The target was a bacterial HTH arsR-type domain-containing protein.

Target sequence: MAVKLKALADPVRLRLFSAIASHAGGEACVCDVSAGLEVSQPTVSHHLKVLRDAGLLTSERRASWVYYAVVPDALASLSVLLGAVADTVGLPA

Starting binder sequence: SKEAIIKYFKEKLKKRAKEMGLEDEFPMVEGWSKALAEALVEAKEKGSPPALKLFMQIAVAMFYFMLGKEEAVEAYKFTRENL

Co-folded model of the target and the binder:
């Protein structure tokens, strides 16, 4: 859990994770996500590997591109932990 | 709107950073909170309920930790109203 939270504590990684999680079909390649962030593709690839190594993303090579997708169980685990904080304040998050 | 949420996050967290004596650290907090606001709006606009839920929960945790319970409730309501 702490590794996943650390991975999301960076503004670029937060936006990359959001872009992938919100992308149609639930997966995206480096080219799809880098266009909106004004960050080089090598930098984006590095951040995506950090997110994958933390267990937030999976990757699959398709022809000349690598596609990343959010790990559903990781999303659920984060929501359970963070939902307990929302319950403490009495909010339906 | 996205701009309203970003401005709200920035103003509340900047005020709290001054109170805590953490003004030098505020640029990093500002950058991260802007990214969070952008993620919330993106998840809402693209219709991704799991992502929206997660990012809202992150925002609530941030507000609770930084601002306390009462201001976290206010910040939650403002954020929901402006998505």
């Amino acid at each position: 859990m702490a590794v996943k939270l650390k991975a999301l504590a960076d503004p670029v990684r937060l936006r990359l994770f959001s872009a992938i999680a919100s992308h149609a079909g639930g997966e995206a390649c480096v080219c799809d996500v880098s266009a909106g962030l004004e960050v080089s593709q090598p930098t984006v690839s590095h951040h995506l590997k950090v997110l994958r190594d933390a267990g937030l993303l999976t990757s699959e090579r398709r022809a000349s591109w690598v596609y990343y997708a959010v790990v559903p169980d990781a999303l659920a685990s984060l929501s359970v932990l963070l939902g307990a904080v929302a319950d403490t304040v009495g909010l339906p998050a | 709107s996205k701009e309203a949420i970003i401005k709200y996050f920035k103003e509340k967290l900047k005020k709290r950073a001054k109170e805590m004596g953490l003004e030098d650290e505020f640029p990093m907090v500002e950058g991260w909170s802007k990214a969070l606001a952008e993620a919330l709006v993106e998840a809402k606009e693209k219709g991704s309920p799991p992502a929206l839920k997660l990012f809202m929960q992150i925002a609530v945790a941030m507000f609770y930790f930084m601002l306390g319970k009462e201001e976290a409730v206010e910040a939650y309501k403002f954020t929901r109203e402006n998505l």

All structures and binding effects described here were computed, and only experiments could confirm them.

## Mutant 1

F55→Y + K69→S + Y76→W was predicted to be strongly deleterious relative to the starting binder, which remained the working design. Binder F55 had rested against target L14, F17 and S18, a largely nonpolar patch where an added hydroxyl may be costly. Binder K69 and Y76 had contacted the target's C-terminal end. No reliable pose emerged to show the new contacts.

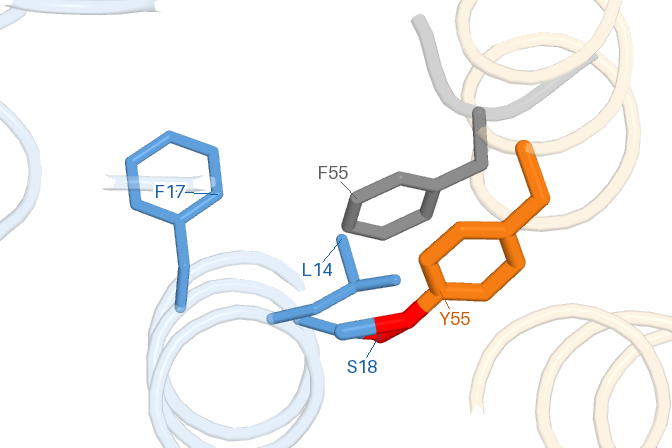
F55→Y beside target L14, F17 and S18, with the old side chain gray, the new one orange and target residues blue. The close-ups each come from a single predicted structure, whose polar contacts are dashed; a bond that most other predictions lack is treated as absent in the text.

## Mutant 2

With E38→W + F55→L + Q57→N, predicted affinity was lower. The mutant could not be placed with confidence, but tryptophan cannot reproduce the salt bridge from binder E38 to target R15, and the shorter asparagine may have missed the hydrogen bonds that Q57 made to target S79.

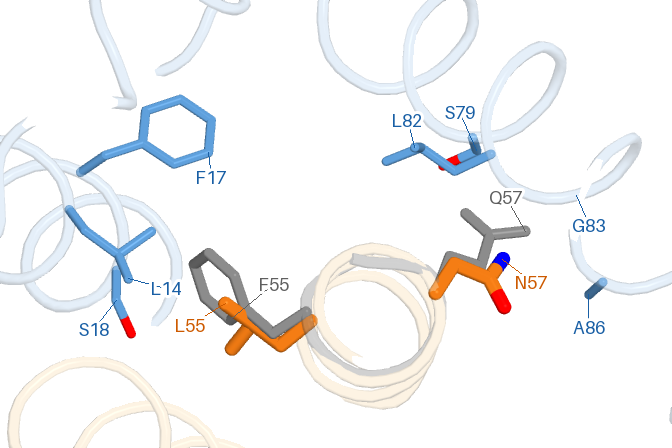
Q57→N and F55→L near target L14, F17, S18, S79 and L82.

## Mutant 3

S48→N was predicted to be neutral and was not kept. In this binder loop, asparagine retained serine's hydrogen bond to the backbone of target A21 but lost its packing against S22, consistent with one small polar residue standing in for another.

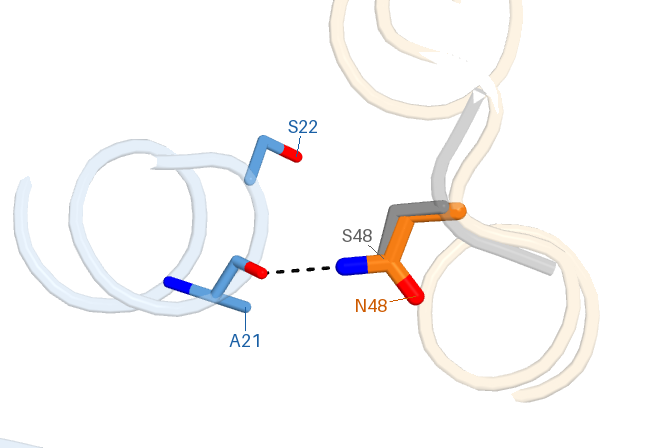
S48→N beside target A21 and S22.

## Mutant 4

Q57→S + Y64→H + V73→W was less likely to bind, by the model. The first two mutations shrank helix 3 side chains that had touched target L82 and V89, respectively, while the third added bulk beside target L91. Lost packing or crowding was plausible, although the resulting geometry was uncertain.

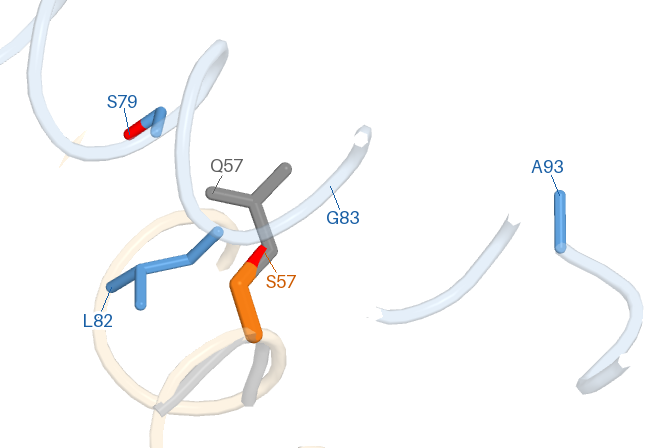
Q57→S with target S79, L82 and A93.

## Mutant 5

A39→Y + K53→L + Y64→E was predicted to diminish binding sharply. Binder A39 had only grazed target R15 and S18, as K53 had target A93. The complex was poorly defined, but tyrosine may have lacked room at position 39, and glutamate seemed a poor replacement for a ring lying against nonpolar target V89.

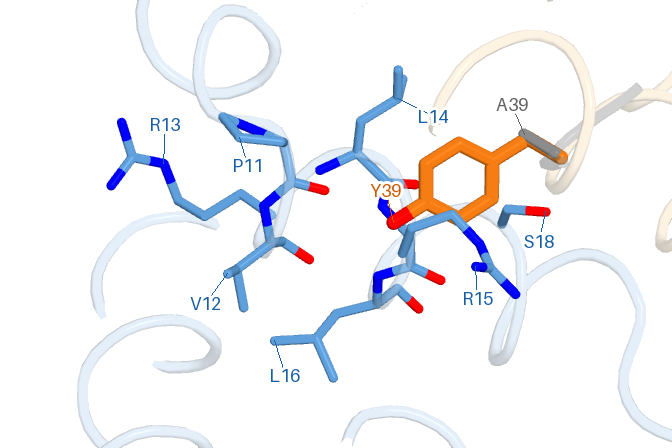
A39→Y, overlaid on the earlier design's pose, near target L14, R15 and S18.

## Mutant 6

K34→E + L36→M + Q57→I was predicted to be beneficial and became the working design. Binder position 57 exchanged its hydrogen bonds to target S79 for packing against L75, L78, L82 and L91, suggesting that this leucine-rich surface suited a nonpolar partner. Binder M36 preserved the contact with target L14, while E34 just reached R15.

The pose also shifted, bringing binder M28 onto target P11 in place of binder W32 and A35, and breaking the hydrogen bond from binder E42 to target S18. The gain could not be assigned to any one mutation.

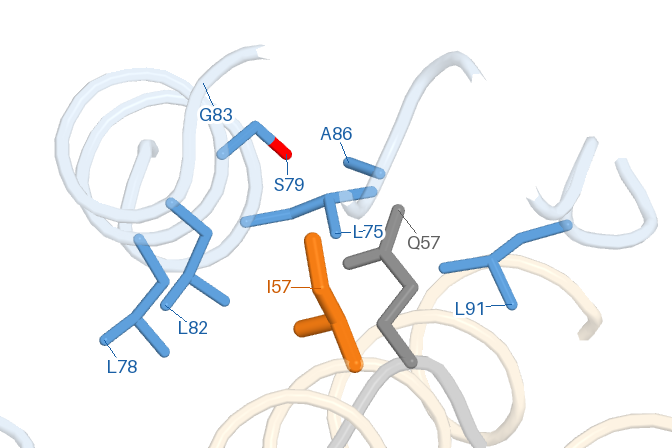
Q57→I among target L75, L78, S79, L82 and L91.

## Mutant 7

Predicted affinity was much lower for W32→Q + E34→K + L54→F. Binder W32 had hydrogen-bonded to the backbone of target L8 while covering A9, D10 and L14. Glutamine can donate a hydrogen bond but lacks that broad surface. Binder F54 may also have fitted less well than leucine against target F17 and L75, though no dependable structure supported either explanation.

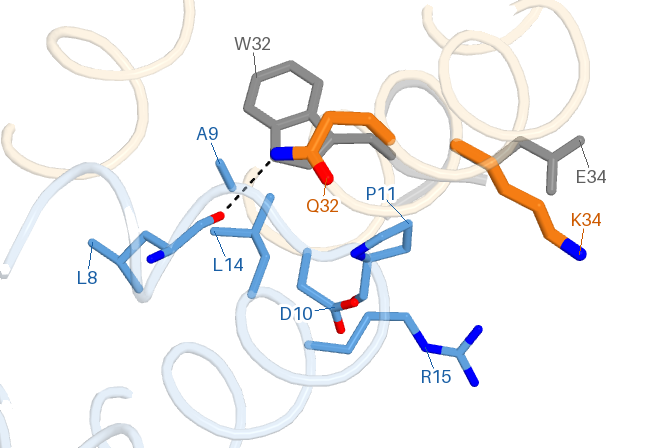
W32→Q and E34→K near target L8, A9, D10, L14 and R15.

## Mutant 8

M36→F + P49→W + F65→L was far less likely to bind, by the model. A rigid ring replaced flexible methionine beside target L14, and a smaller side chain replaced the ring on target L5. Binder P49 had made no lasting contact. Either packing change could have mattered, but the binder's placement was unresolved.

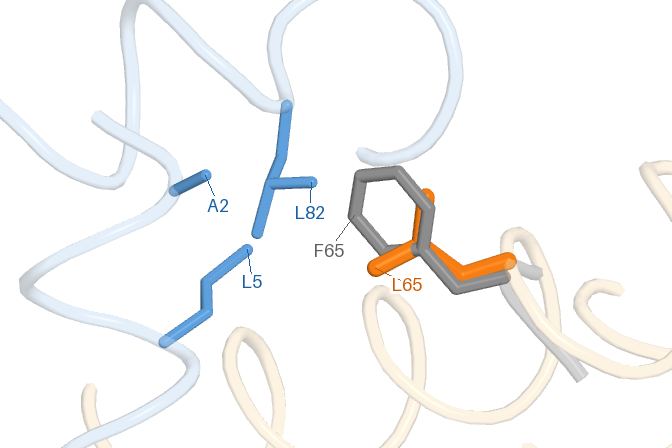
F65→L with target A2, L5 and L82.

## Mutant 9

S48→N, now in the background of mutant 6, was predicted to boost binding greatly and was carried forward. Serine had no stable contact here, and asparagine only brushed target S22, so local contacts did not explain the gain.

The pose moved again: binder M56 gained target L82 and binder I58 gained L14 and L75, while binder K53 left target L75, L91 and P92. This repacking may have been responsible. The contrast with mutant 3 showed that a mutation's predicted effect could depend on the surrounding sequence.

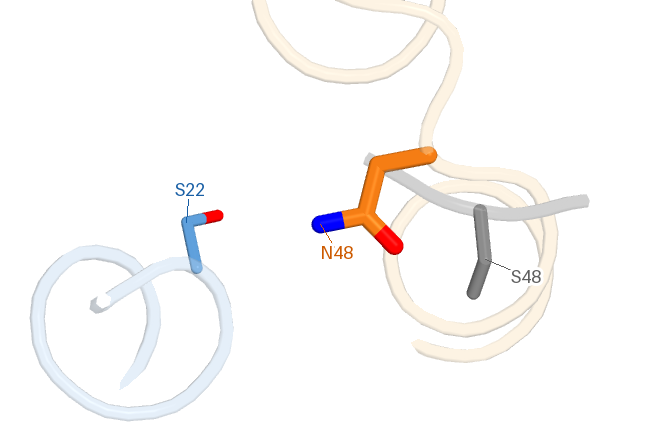
S48→N beside target S22.

## Mutant 10

P27→E left predicted affinity essentially unchanged and was not adopted. Neither residue at this helix 2 position engaged the target consistently, and a new contact between binder F65 and target L81 brought no evident advantage.

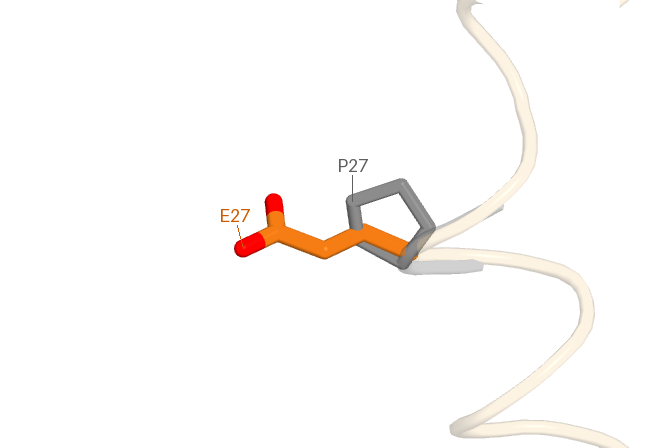
P27→E, with no target residue close enough to be drawn.

## Mutant 11

A35→L + F65→N + V73→S was predicted to be highly deleterious. Binder F65 had covered target M1 and L5, and V73 had met target V85, T88 and V89. No pose was trustworthy, but polar replacements probably suited these mostly hydrophobic patches poorly, and L35 may have crowded target L14 and R15.

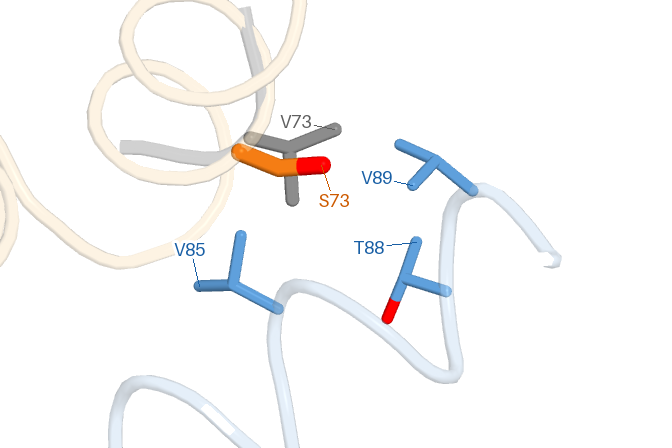
V73→S, overlaid on the earlier design's pose, near target V85, T88 and V89.

## Mutant 12

With E34→F + F55→L + V73→A, predicted affinity was higher, and this mutant became the working design. Binder F34 remained marginal to target R15, L55 kept target S18 but lost A21, and A73 retained only target T88.

Elsewhere, binder K69, K77 and R80 gained packing on target A84, L91 and P92, respectively, while binder A35, L54 and M56 lost target L14, F17 and L82. A small nonpolar residue at position 73 may have let helix 4 settle against the target, although its effect was not isolated.

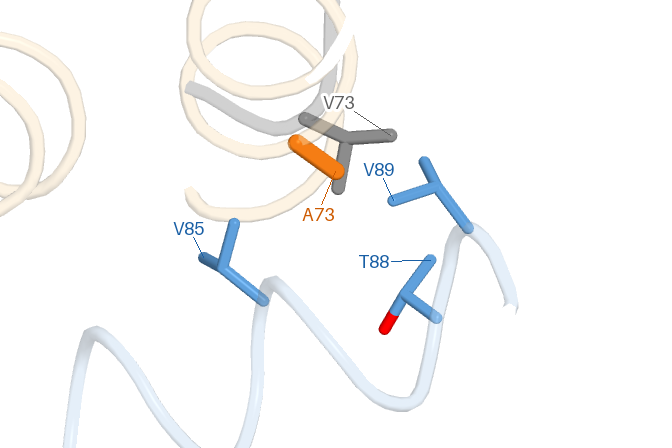
V73→A facing target V85, T88 and V89.

## Mutant 13

F34→W + V60→I + A73→L was predicted to diminish binding markedly. Binder W34 stayed peripheral, I60 traded target V85 for L91, and L73 met target V85 and V89 instead of T88. Despite some new contacts nearby, binder K53 and Y76 lost target L82, and I57 lost target S79. The larger side chains may have displaced their neighbors.

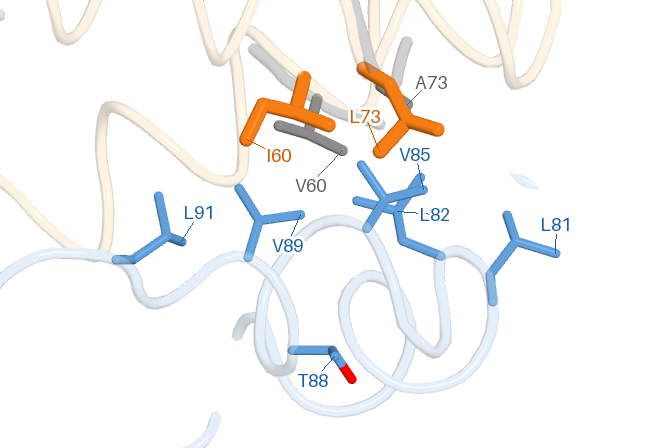
V60→I and A73→L with target L82, V85, T88, V89 and L91.

## Mutant 14

By the model, L54→F + I57→Q + Y76→W was much less likely to bind. It returned a polar amide to the binder position facing target L75, L78 and L82, and enlarged two other contacting side chains. With no convincing pose, a polarity mismatch could not be distinguished from crowding.

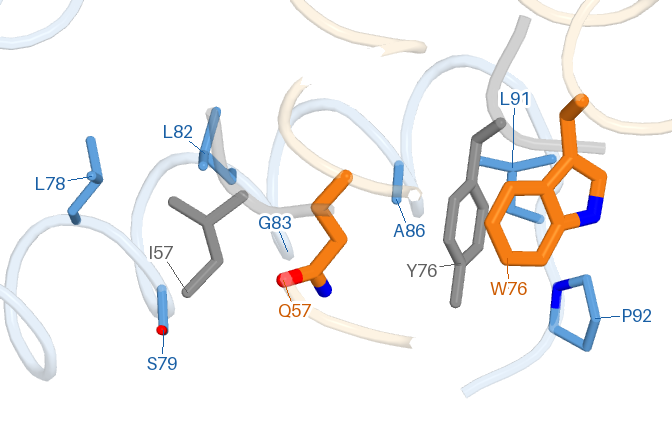
Y76→W and I57→Q near target L78, S79, L82, L91 and P92.

## Mutant 15

For I58→E + A72→K + R80→V, predicted affinity was far lower. Binder I58 had nestled among target L8, L14, F17 and L75, where burying a charge would probably be expensive. Binder A72 had lain near target V85, and valine lacks the donor groups of R80, which had hydrogen-bonded to the backbone of target P92. The mutant's own contacts could not be established.

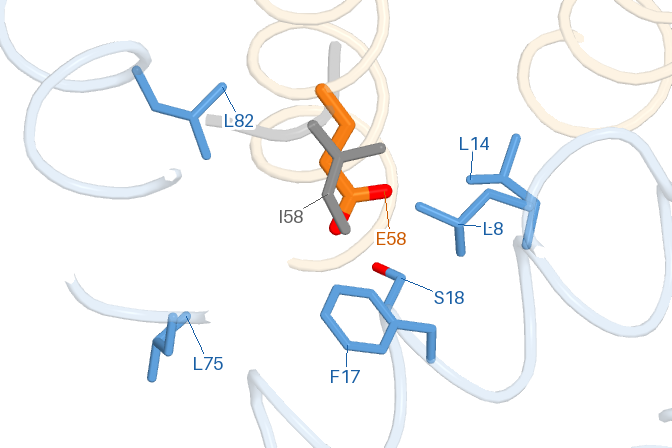
I58→E among target L8, L14, F17 and L75.

## Mutant 16

Y76→W alone was predicted to be strongly deleterious. Tryptophan kept tyrosine's packing on target L82, V85, A86 and L91 and added P92 and A93, but lost the hydrogen bond to the P92 backbone. Binder K53 and I57 also lost packing on target L82, as did R80 on target P92. Broader coverage apparently did not offset these losses, and the same mutation may have contributed to the outcomes of mutants 1 and 14.

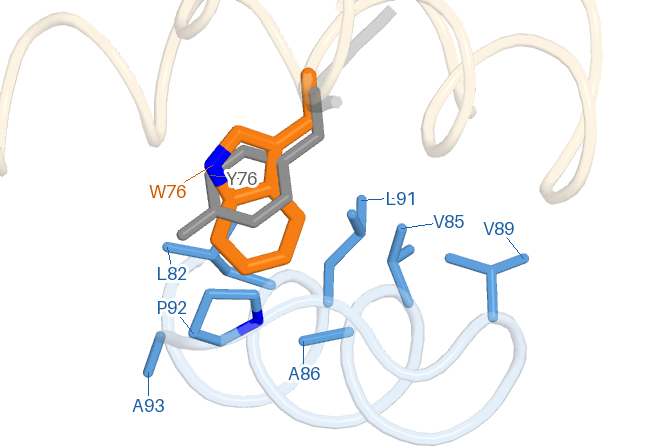
Y76→W with target L82, V85, A86, L91, P92 and A93.

## Mutant 17

M36→V + V60→S + K77→W was predicted to diminish binding severely. Valine may have been too short to reach target L14, serine too polar for target L82 and V85, or tryptophan too bulky beside target V89 and L91. The modelled arrangement was too uncertain to decide.

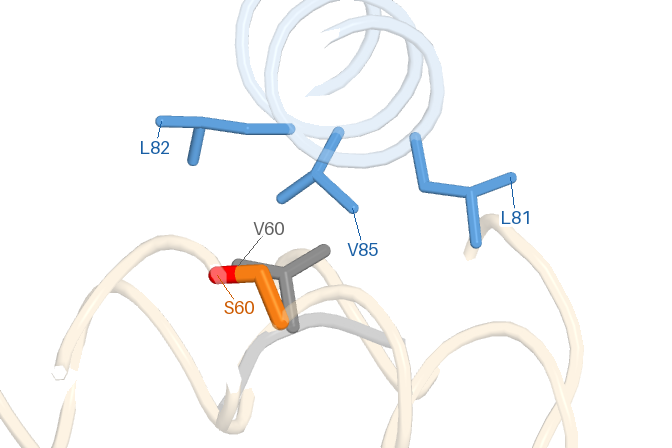
V60→S beside target L81, L82 and V85.

## The final design and the target's preferences

Mutant 12 was the best design overall, with far higher predicted affinity than the starting binder. It carried K34→F + L36→M + S48→N + F55→L + Q57→I + V73→A.

Final binder sequence: SKEAIIKYFKEKLKKRAKEMGLEDEFPMVEGWSFAMAEALVEAKEKGNPPALKLLMIIAVAMFYFMLGKEEAAEAYKFTRENL

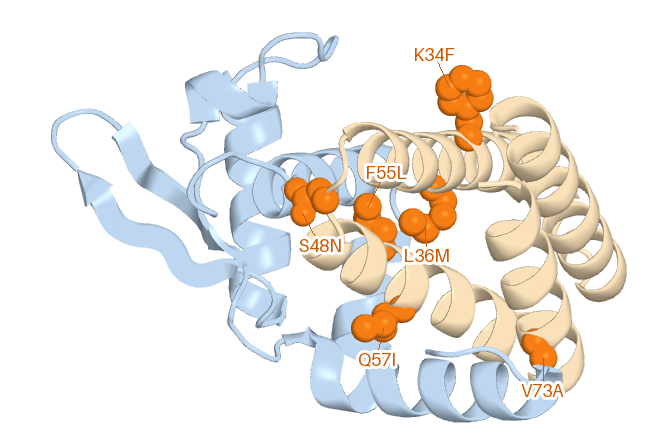
The final complex, with the target pale blue, the binder pale orange and side chains that differ from the start as orange spheres.

The predictions favored a hydrophobic interface with specific polar contacts at its edges. On binder helix 3, this meant aliphatic residues at positions 54, 57, 58 and 60 against the surface formed by target L14, F17, L75, L78, L82 and V85, with aromatic Y64 on target L81 and V85 and F65 on target L5. On helix 2, W32 combined packing with a hydrogen bond to the backbone of target L8, flexible M36 met target L14, and acidic E38 paired with target R15. On helix 4, small A73 accompanied Y76 and R80, which both hydrogen-bonded to the backbone of target P92.

Single mutations supported only two of the binder's predicted preferences: tyrosine over tryptophan at position 76 and, depending on background, asparagine at position 48. More tentatively, the combined mutants argued against polar or charged residues on the hydrophobic face, and against extra bulk at binder positions 54, 60 and 73.